# Substitutions in a minibinder against a Parcubacteria phosphoribosyltransferase domain

The target was a phosphoribosyltransferase domain-containing protein from the Parcubacteria group.

Target sequence: MNEIVHTPNGTVEIYSWKEFQSDMYEKMLPALESIHAIQPFTSVWGPPRGGLFAAGIISYWFDIALYIHPKTNEESMLVVDDIADTGKTLSRFLPLEKRRYTIATLFYHRQSSVVPTIWLREKTTDWIKFPWERKMTPD

Starting minibinder, 79 residues: DDDFRELFAKILLRLVKNSGGSSSNREAVKAFLKMFFIYAEDNGYSPEDVDEIFTSDDALQSFYKAVRKDDPDFIFDFD

The site included a largely hydrophobic helical surface formed by target W17, F20, Y25, L52, F53, G56, I57 and Y60. Target loops added L66, I68, H69, W132 and the charged D63 and R134. The binder met this site mainly through helices 1 and 2.

All structures and binding changes here were computed, with no laboratory measurement. Each candidate was made from and compared with the template, the best design up to that point.

## D3L and I11V

Predicted binding was much weaker with D3L and I11V, both in helix 1. Binder I11 had rested against target F53, G56, I57 and Y60, whereas the shorter valine reached only G56. Binder F4 and L7 also lost target F53, suggesting that packing loosened along the helix. The new leucine, replacing an aspartate with no steady contact, only grazed target Y25.

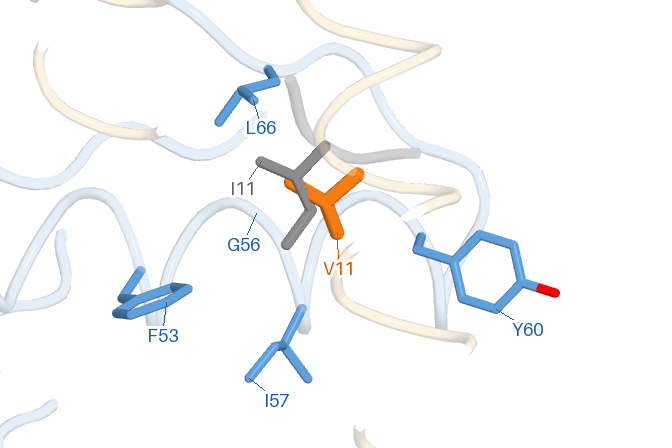
Binder I11V beside target F53, G56, I57 and Y60, with the old side chain gray, the new one orange and target residues blue. Here and below, any dashes link polar atoms that lie close in one sampled model; the discussion ignores those that don't recur across predictions.

## R14F, M35R and I38D

Together, R14F, M35R and I38D lowered predicted affinity sharply, and no reliable pose emerged. In the template, binder R14 hydrogen-bonded to target S59, which a phenylalanine side chain cannot do. In helix 2, M35 lay against target R49, F53 and W132, and I38 against target W132 and R134. Charges probably suited that aromatic surface poorly.

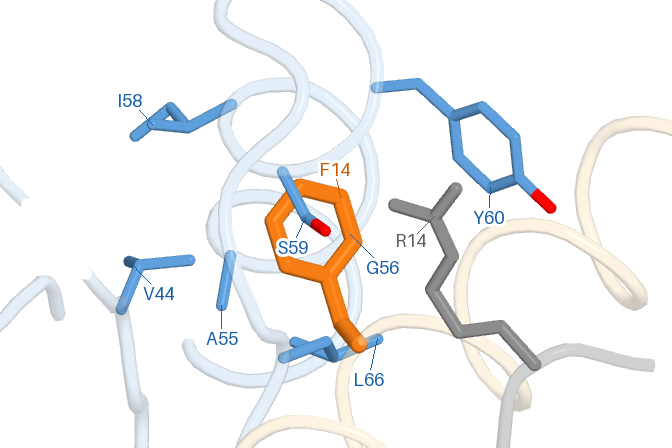
R14F laid onto the template's pose, near target S59, Y60 and L66.

## F32K and E41D

The candidate with F32K and E41D in helix 2 underperformed badly in silico and could not be placed with confidence. Binder F32 had covered target L52 and F53, where burying a lysine would likely be costly. Binder E41 had formed a salt bridge with target R134; aspartate kept the charge but had less reach.

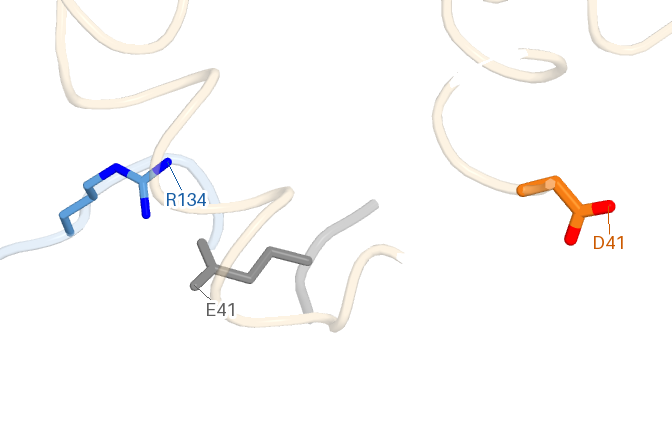
E41D superimposed on the template's pose, with target R134.

## F4L, I11F and D77G

F4L, I11F and D77G had a strongly negative predicted effect, leaving the pose uncertain. Binder F4 had spanned target W17, F20, Q21 and F53, and leucine offered less surface. A ring at binder position 11 may have crowded the target helix around G56. Binder D77, in a loop, had made no lasting contact.

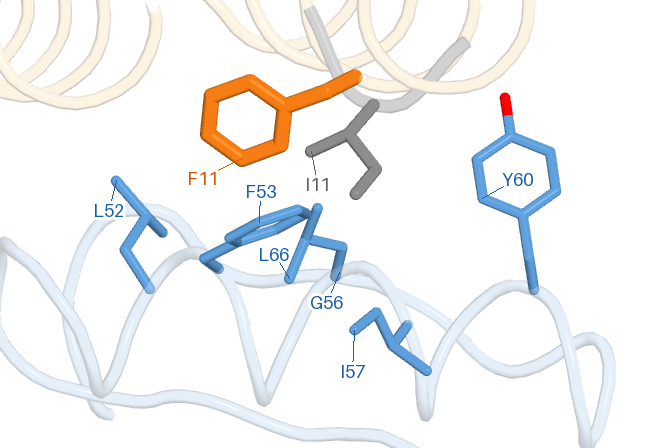
I11F laid onto the template's pose, among target F53, G56, I57 and Y60.

## F8L, K10I and R14D

The helix 1 substitutions F8L, K10I and R14D were predicted to diminish binding greatly. With no dependable pose, only the old contacts offered clues. Binder F8 had met the rings of target W17 and F53, while binder K10 and R14 both leaned on target Y60. Aspartate probably could not reproduce the arginine's bonds to target S59, and may have been repelled by target D63.

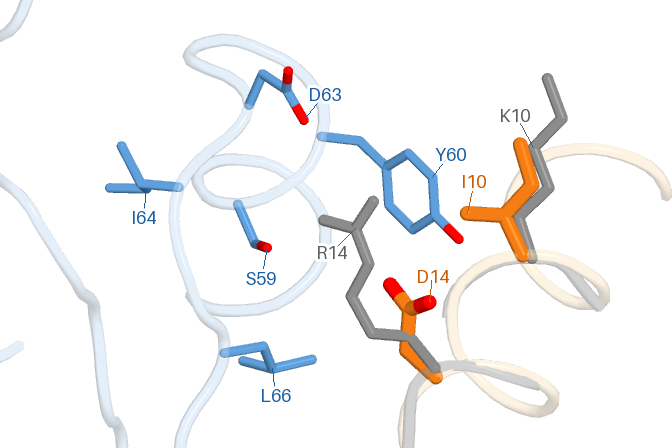
R14D and K10I overlaid on the template's pose, near target S59, Y60 and D63.

## K10Q, N18S and Y39F

Predicted affinity was lower with K10Q, N18S and Y39F. Binder Q10 stayed against target Y60 but lost the hydrogen bond made by the lysine's backbone. Binder S18 kept the bond to the backbone of target L66 and added contact with I68, while binder F39 still met target W17. Losses elsewhere in helix 1, involving target F53, Y60 and L66, may have contributed.

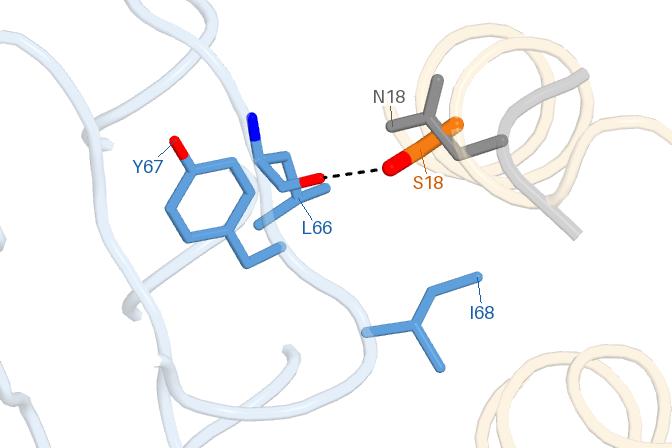
N18S beside target L66, Y67 and I68.

## F4M and I11V

Pairing F4M with I11V weakened predicted binding, and the pose shifted. Binder M4 kept target F20 and Q21 but lost W17 and F53. Binder V11 kept target G56 and Y60 but lost F53 and I57. As binder L7 also left target F53, the helix seemed to have slipped off that ring, and new contacts with target I57 and Y60 apparently did not compensate.

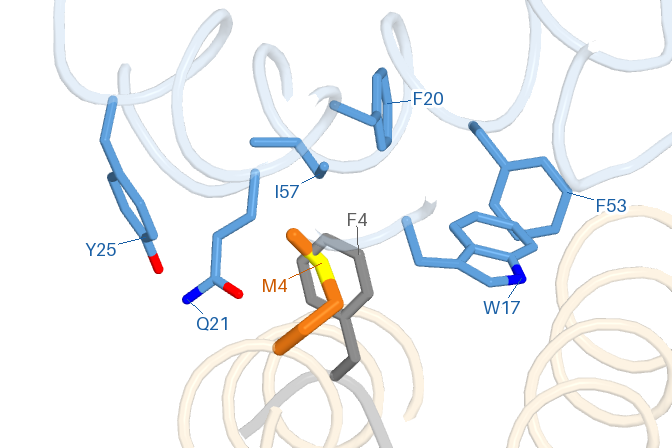
F4M with target W17, F20, Q21 and F53.

## L7R, M35I and I38V

L7R, M35I and I38V gave far lower predicted affinity and no trustworthy pose. Arginine put a charge where binder L7 had covered the hydrophobic target F53 and I57. The two helix 2 substitutions stayed nonpolar, but their shorter side chains may have fallen short of target W132.

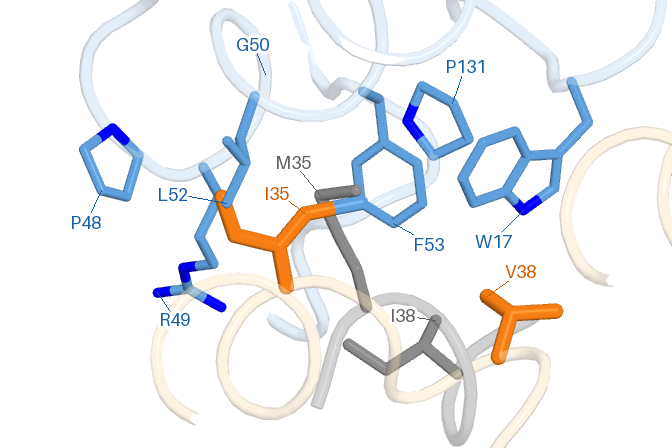
M35I and I38V near target W17, R49, F53 and P131.

## F8I, K10N and E41D

The predicted effect of F8I, K10N and E41D was strongly negative, and the binder's placement was unresolved. Binder position 8 lost the ring that had met target W17 and F53, and the side chains facing target Y60 and R134 were shortened. Any of these could have been responsible.

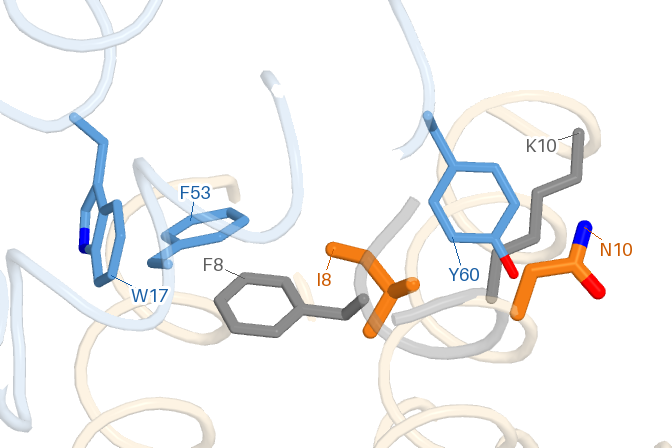
F8I and K10N laid onto the template's pose, with target W17, F53 and Y60.

## F4M, N18A and S24E

The candidate carrying F4M, N18A and S24E outperformed the template in silico and replaced it. Binder M4 gave up target F20 but held W17, Q21 and F53, retaining the rings it had lost when paired with I11V. Binder A18 traded a hydrogen bond to the backbone of target L66 for nonpolar contact with I68. In helix 2, E24 settled against target H69, which serine had only brushed. A better fit along this target loop was a plausible cause, though no substitution was tested alone.

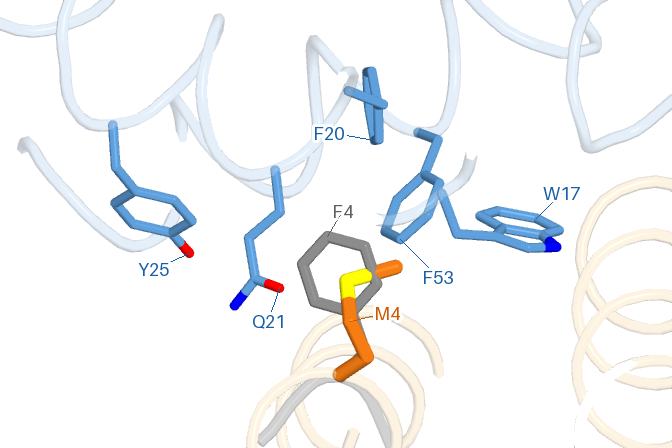
F4M among target W17, F20, Q21, Y25 and F53.

## F8Y and Y39A

On the new template, F8Y and Y39A made predicted binding much weaker, with no convincing pose. Both original rings had touched target W17. Alanine removed most of one side chain, while tyrosine added a hydroxyl that may have been hard to bury beside target W17 and F53.

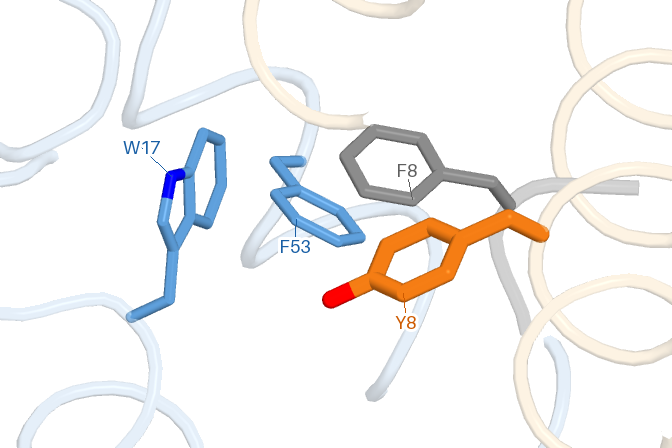
F8Y superimposed on the template's pose, beside target W17 and F53.

## I11V, G20D and K65Q

I11V, G20D and K65Q were predicted to diminish binding. Valine lost target F53 and I57, touching G56 and Y60, and binder F32 lost target L52. Binder positions 20, in a loop, and 65, in helix 4, had no steady contact before or after. Thinner hydrophobic packing was a likely explanation, although those two could have acted indirectly.

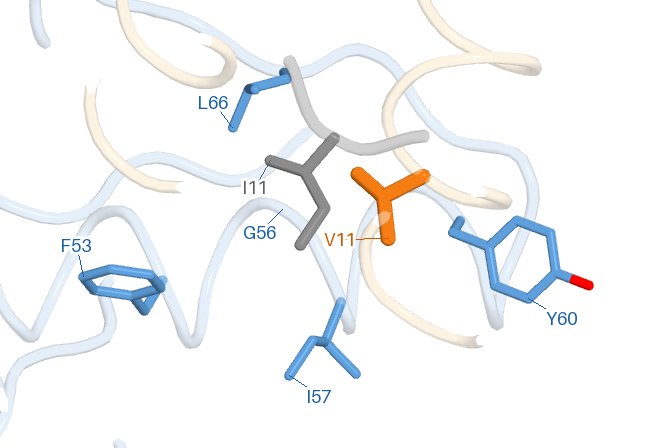
I11V facing target F53, G56, I57 and Y60.

## L7M, I11L and A31L

Predicted affinity fell steeply with L7M, I11L and A31L, and the complex could not be modelled reliably. Binder L7 and I11 had shared target F53 and I57, while binder A31 had skimmed target P48. All the replacements were hydrophobic, which pointed to shape or bulk as the difficulty.

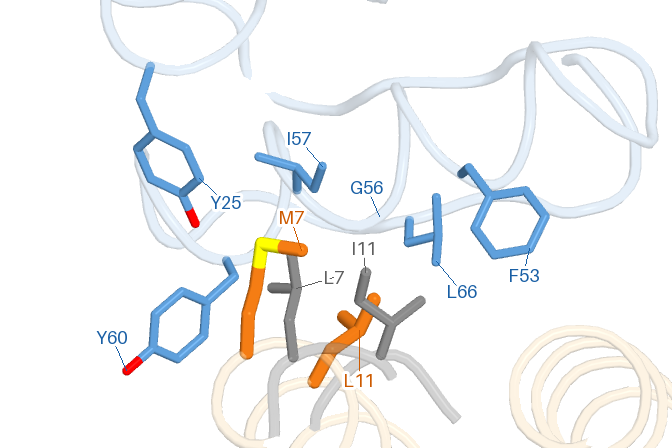
I11L and L7M near target Y25, F53, G56 and I57.

## D3L and I11V on the updated template

This time D3L and I11V were predicted to boost binding, and both were carried forward. Binder L3 lay against target Q21 and Y25, where aspartate had hardly reached Q21. Binder V11 retained the isoleucine's contacts with target F53, G56 and I57, and binder R14 gained packing against target S59.

The same pair had fared far worse on the starting design, so its effect depended on some or all of F4M, N18A and S24E. Perhaps the flexible methionine let helix 1 sit close enough for valine to fit.

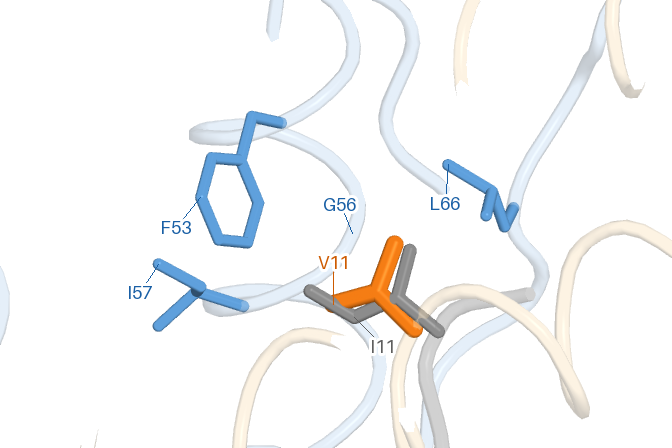
I11V beside target F53, G56, I57 and L66.

## F8Y, E24P and I38L

With F8Y, E24P and I38L, the candidate underperformed by a wide margin in silico and lacked a credible pose. Tyrosine again added polarity near target W17 and F53. Proline removed the glutamate that met target H69 and may have disturbed helix 2, while leucine altered the branching against target W132 and R134.

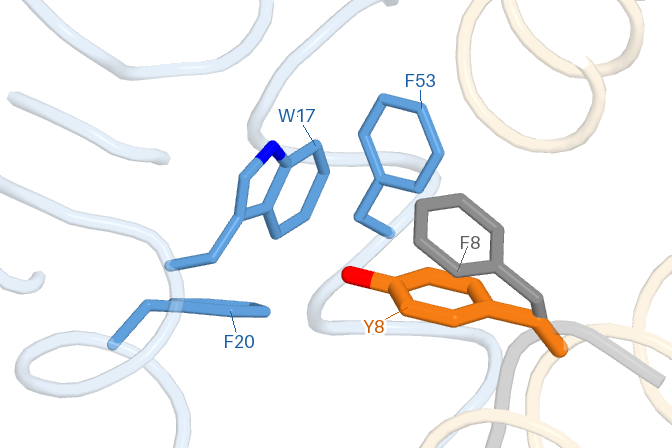
F8Y with target W17, F20 and F53.

## L7A, N25A and Y39F

Predicted binding was far weaker after L7A, N25A and Y39F. Binder L7 had covered target Y25, F53 and I57, but alanine only brushed Y25 and I57. Binder A25 lost the asparagine's hydrogen bond to target H69 and scarcely reached I68, while binder F39 stayed on target W17. Binder V11 also lost target F53 and I57, suggesting that the disruption spread beyond the shortened side chains.

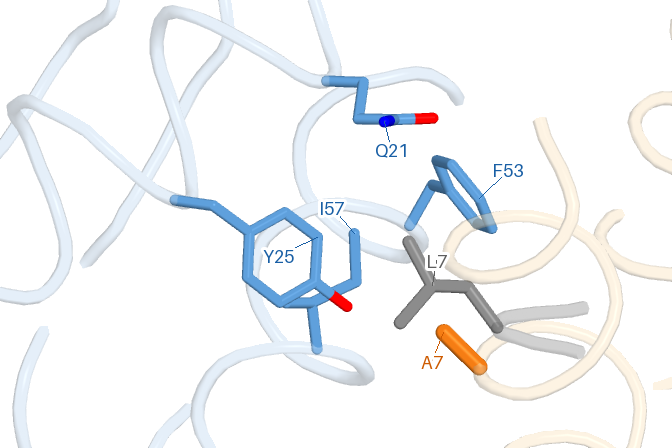
L7A near target Q21, Y25, F53 and I57.

## M35Y and D42W

M35Y and D42W in helix 2 had a large negative predicted effect, and no pose was well supported. A rigid tyrosine may not have fitted where methionine lay among target R49, F53 and W132. Tryptophan removed the carboxylate of binder D42, which had made a hydrogen bond to target W17 and a salt bridge with R134.

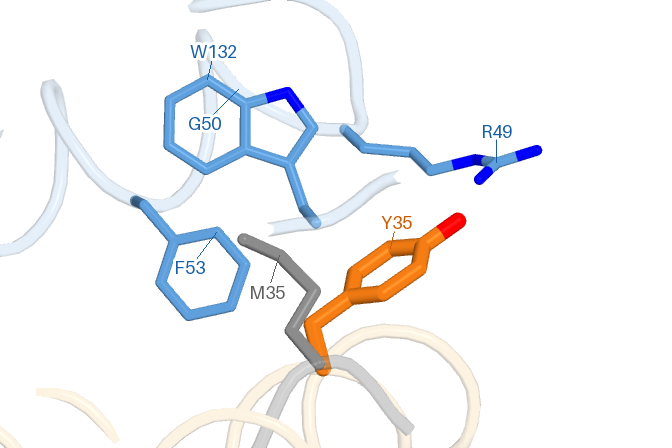
M35Y among target R49, G50, F53 and W132.

## L13I, Y39F and S46T

L13I, Y39F and S46T lowered predicted affinity. Binder F39 touched target W17 as tyrosine had, and neither position 13 in helix 1 nor loop position 46 engaged the target steadily before or after. The contacts did not explain this result.

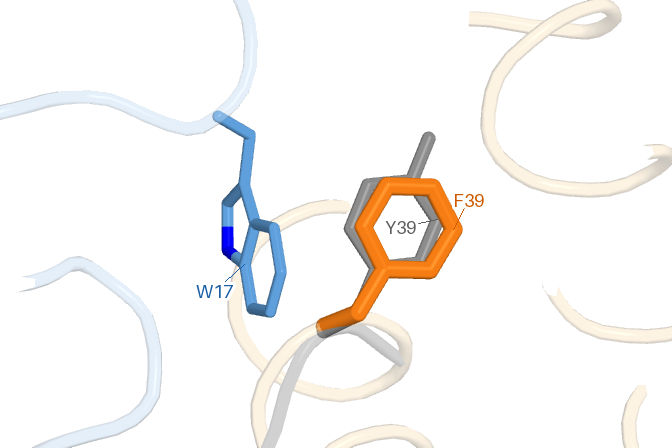
Y39F beside target W17.

## The final design and what the target favored

The best design carried D3L, F4M, I11V, N18A and S24E. Its predicted binding was much stronger than that of the starting design, and its interface was modelled with confidence.

Final sequence: DDLMRELFAKVLLRLVKASGGSSENREAVKAFLKMFFIYAEDNGYSPEDVDEIFTSDDALQSFYKAVRKDDPDFIFDFD

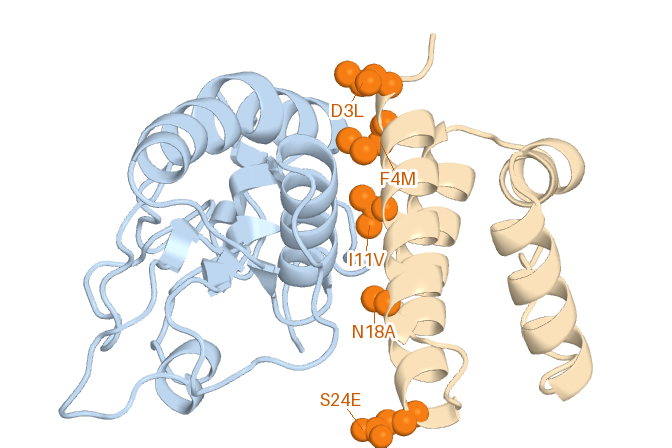
The whole final complex, with the target pale blue, the binder pale orange and side chains that differ from the start as orange spheres.

The predictions favored a closely fitted hydrophobic face centered on target F53. Binder M4, L7, F8 and V11 supplied it from helix 1, and F32 and M35 from helix 2. Binder L3 extended it to target Y25, L15 to target L52 and L66, I38 to target W132, and Y39 to target W17.

Around that face, the favored design kept long polar or charged side chains: binder K10 at target Y60, R14 at target S59 and D63, and E41 at target R134. It also retained the short acid D42, bonded to target W17 and R134. A small A18 and the polar E24 and N25 covered target I68 and H69.

The predictions disfavored candidates that put charges on the hydrophobic face, replaced binder F8, R14 or Y39, cut L7 back to alanine, or placed rings at binder positions 11, 35 or 42. Because substitutions always came in groups, these individual preferences remained inferences. Context mattered especially for valine at binder position 11, which was part of a predicted gain only when it kept contact with target F53 and I57.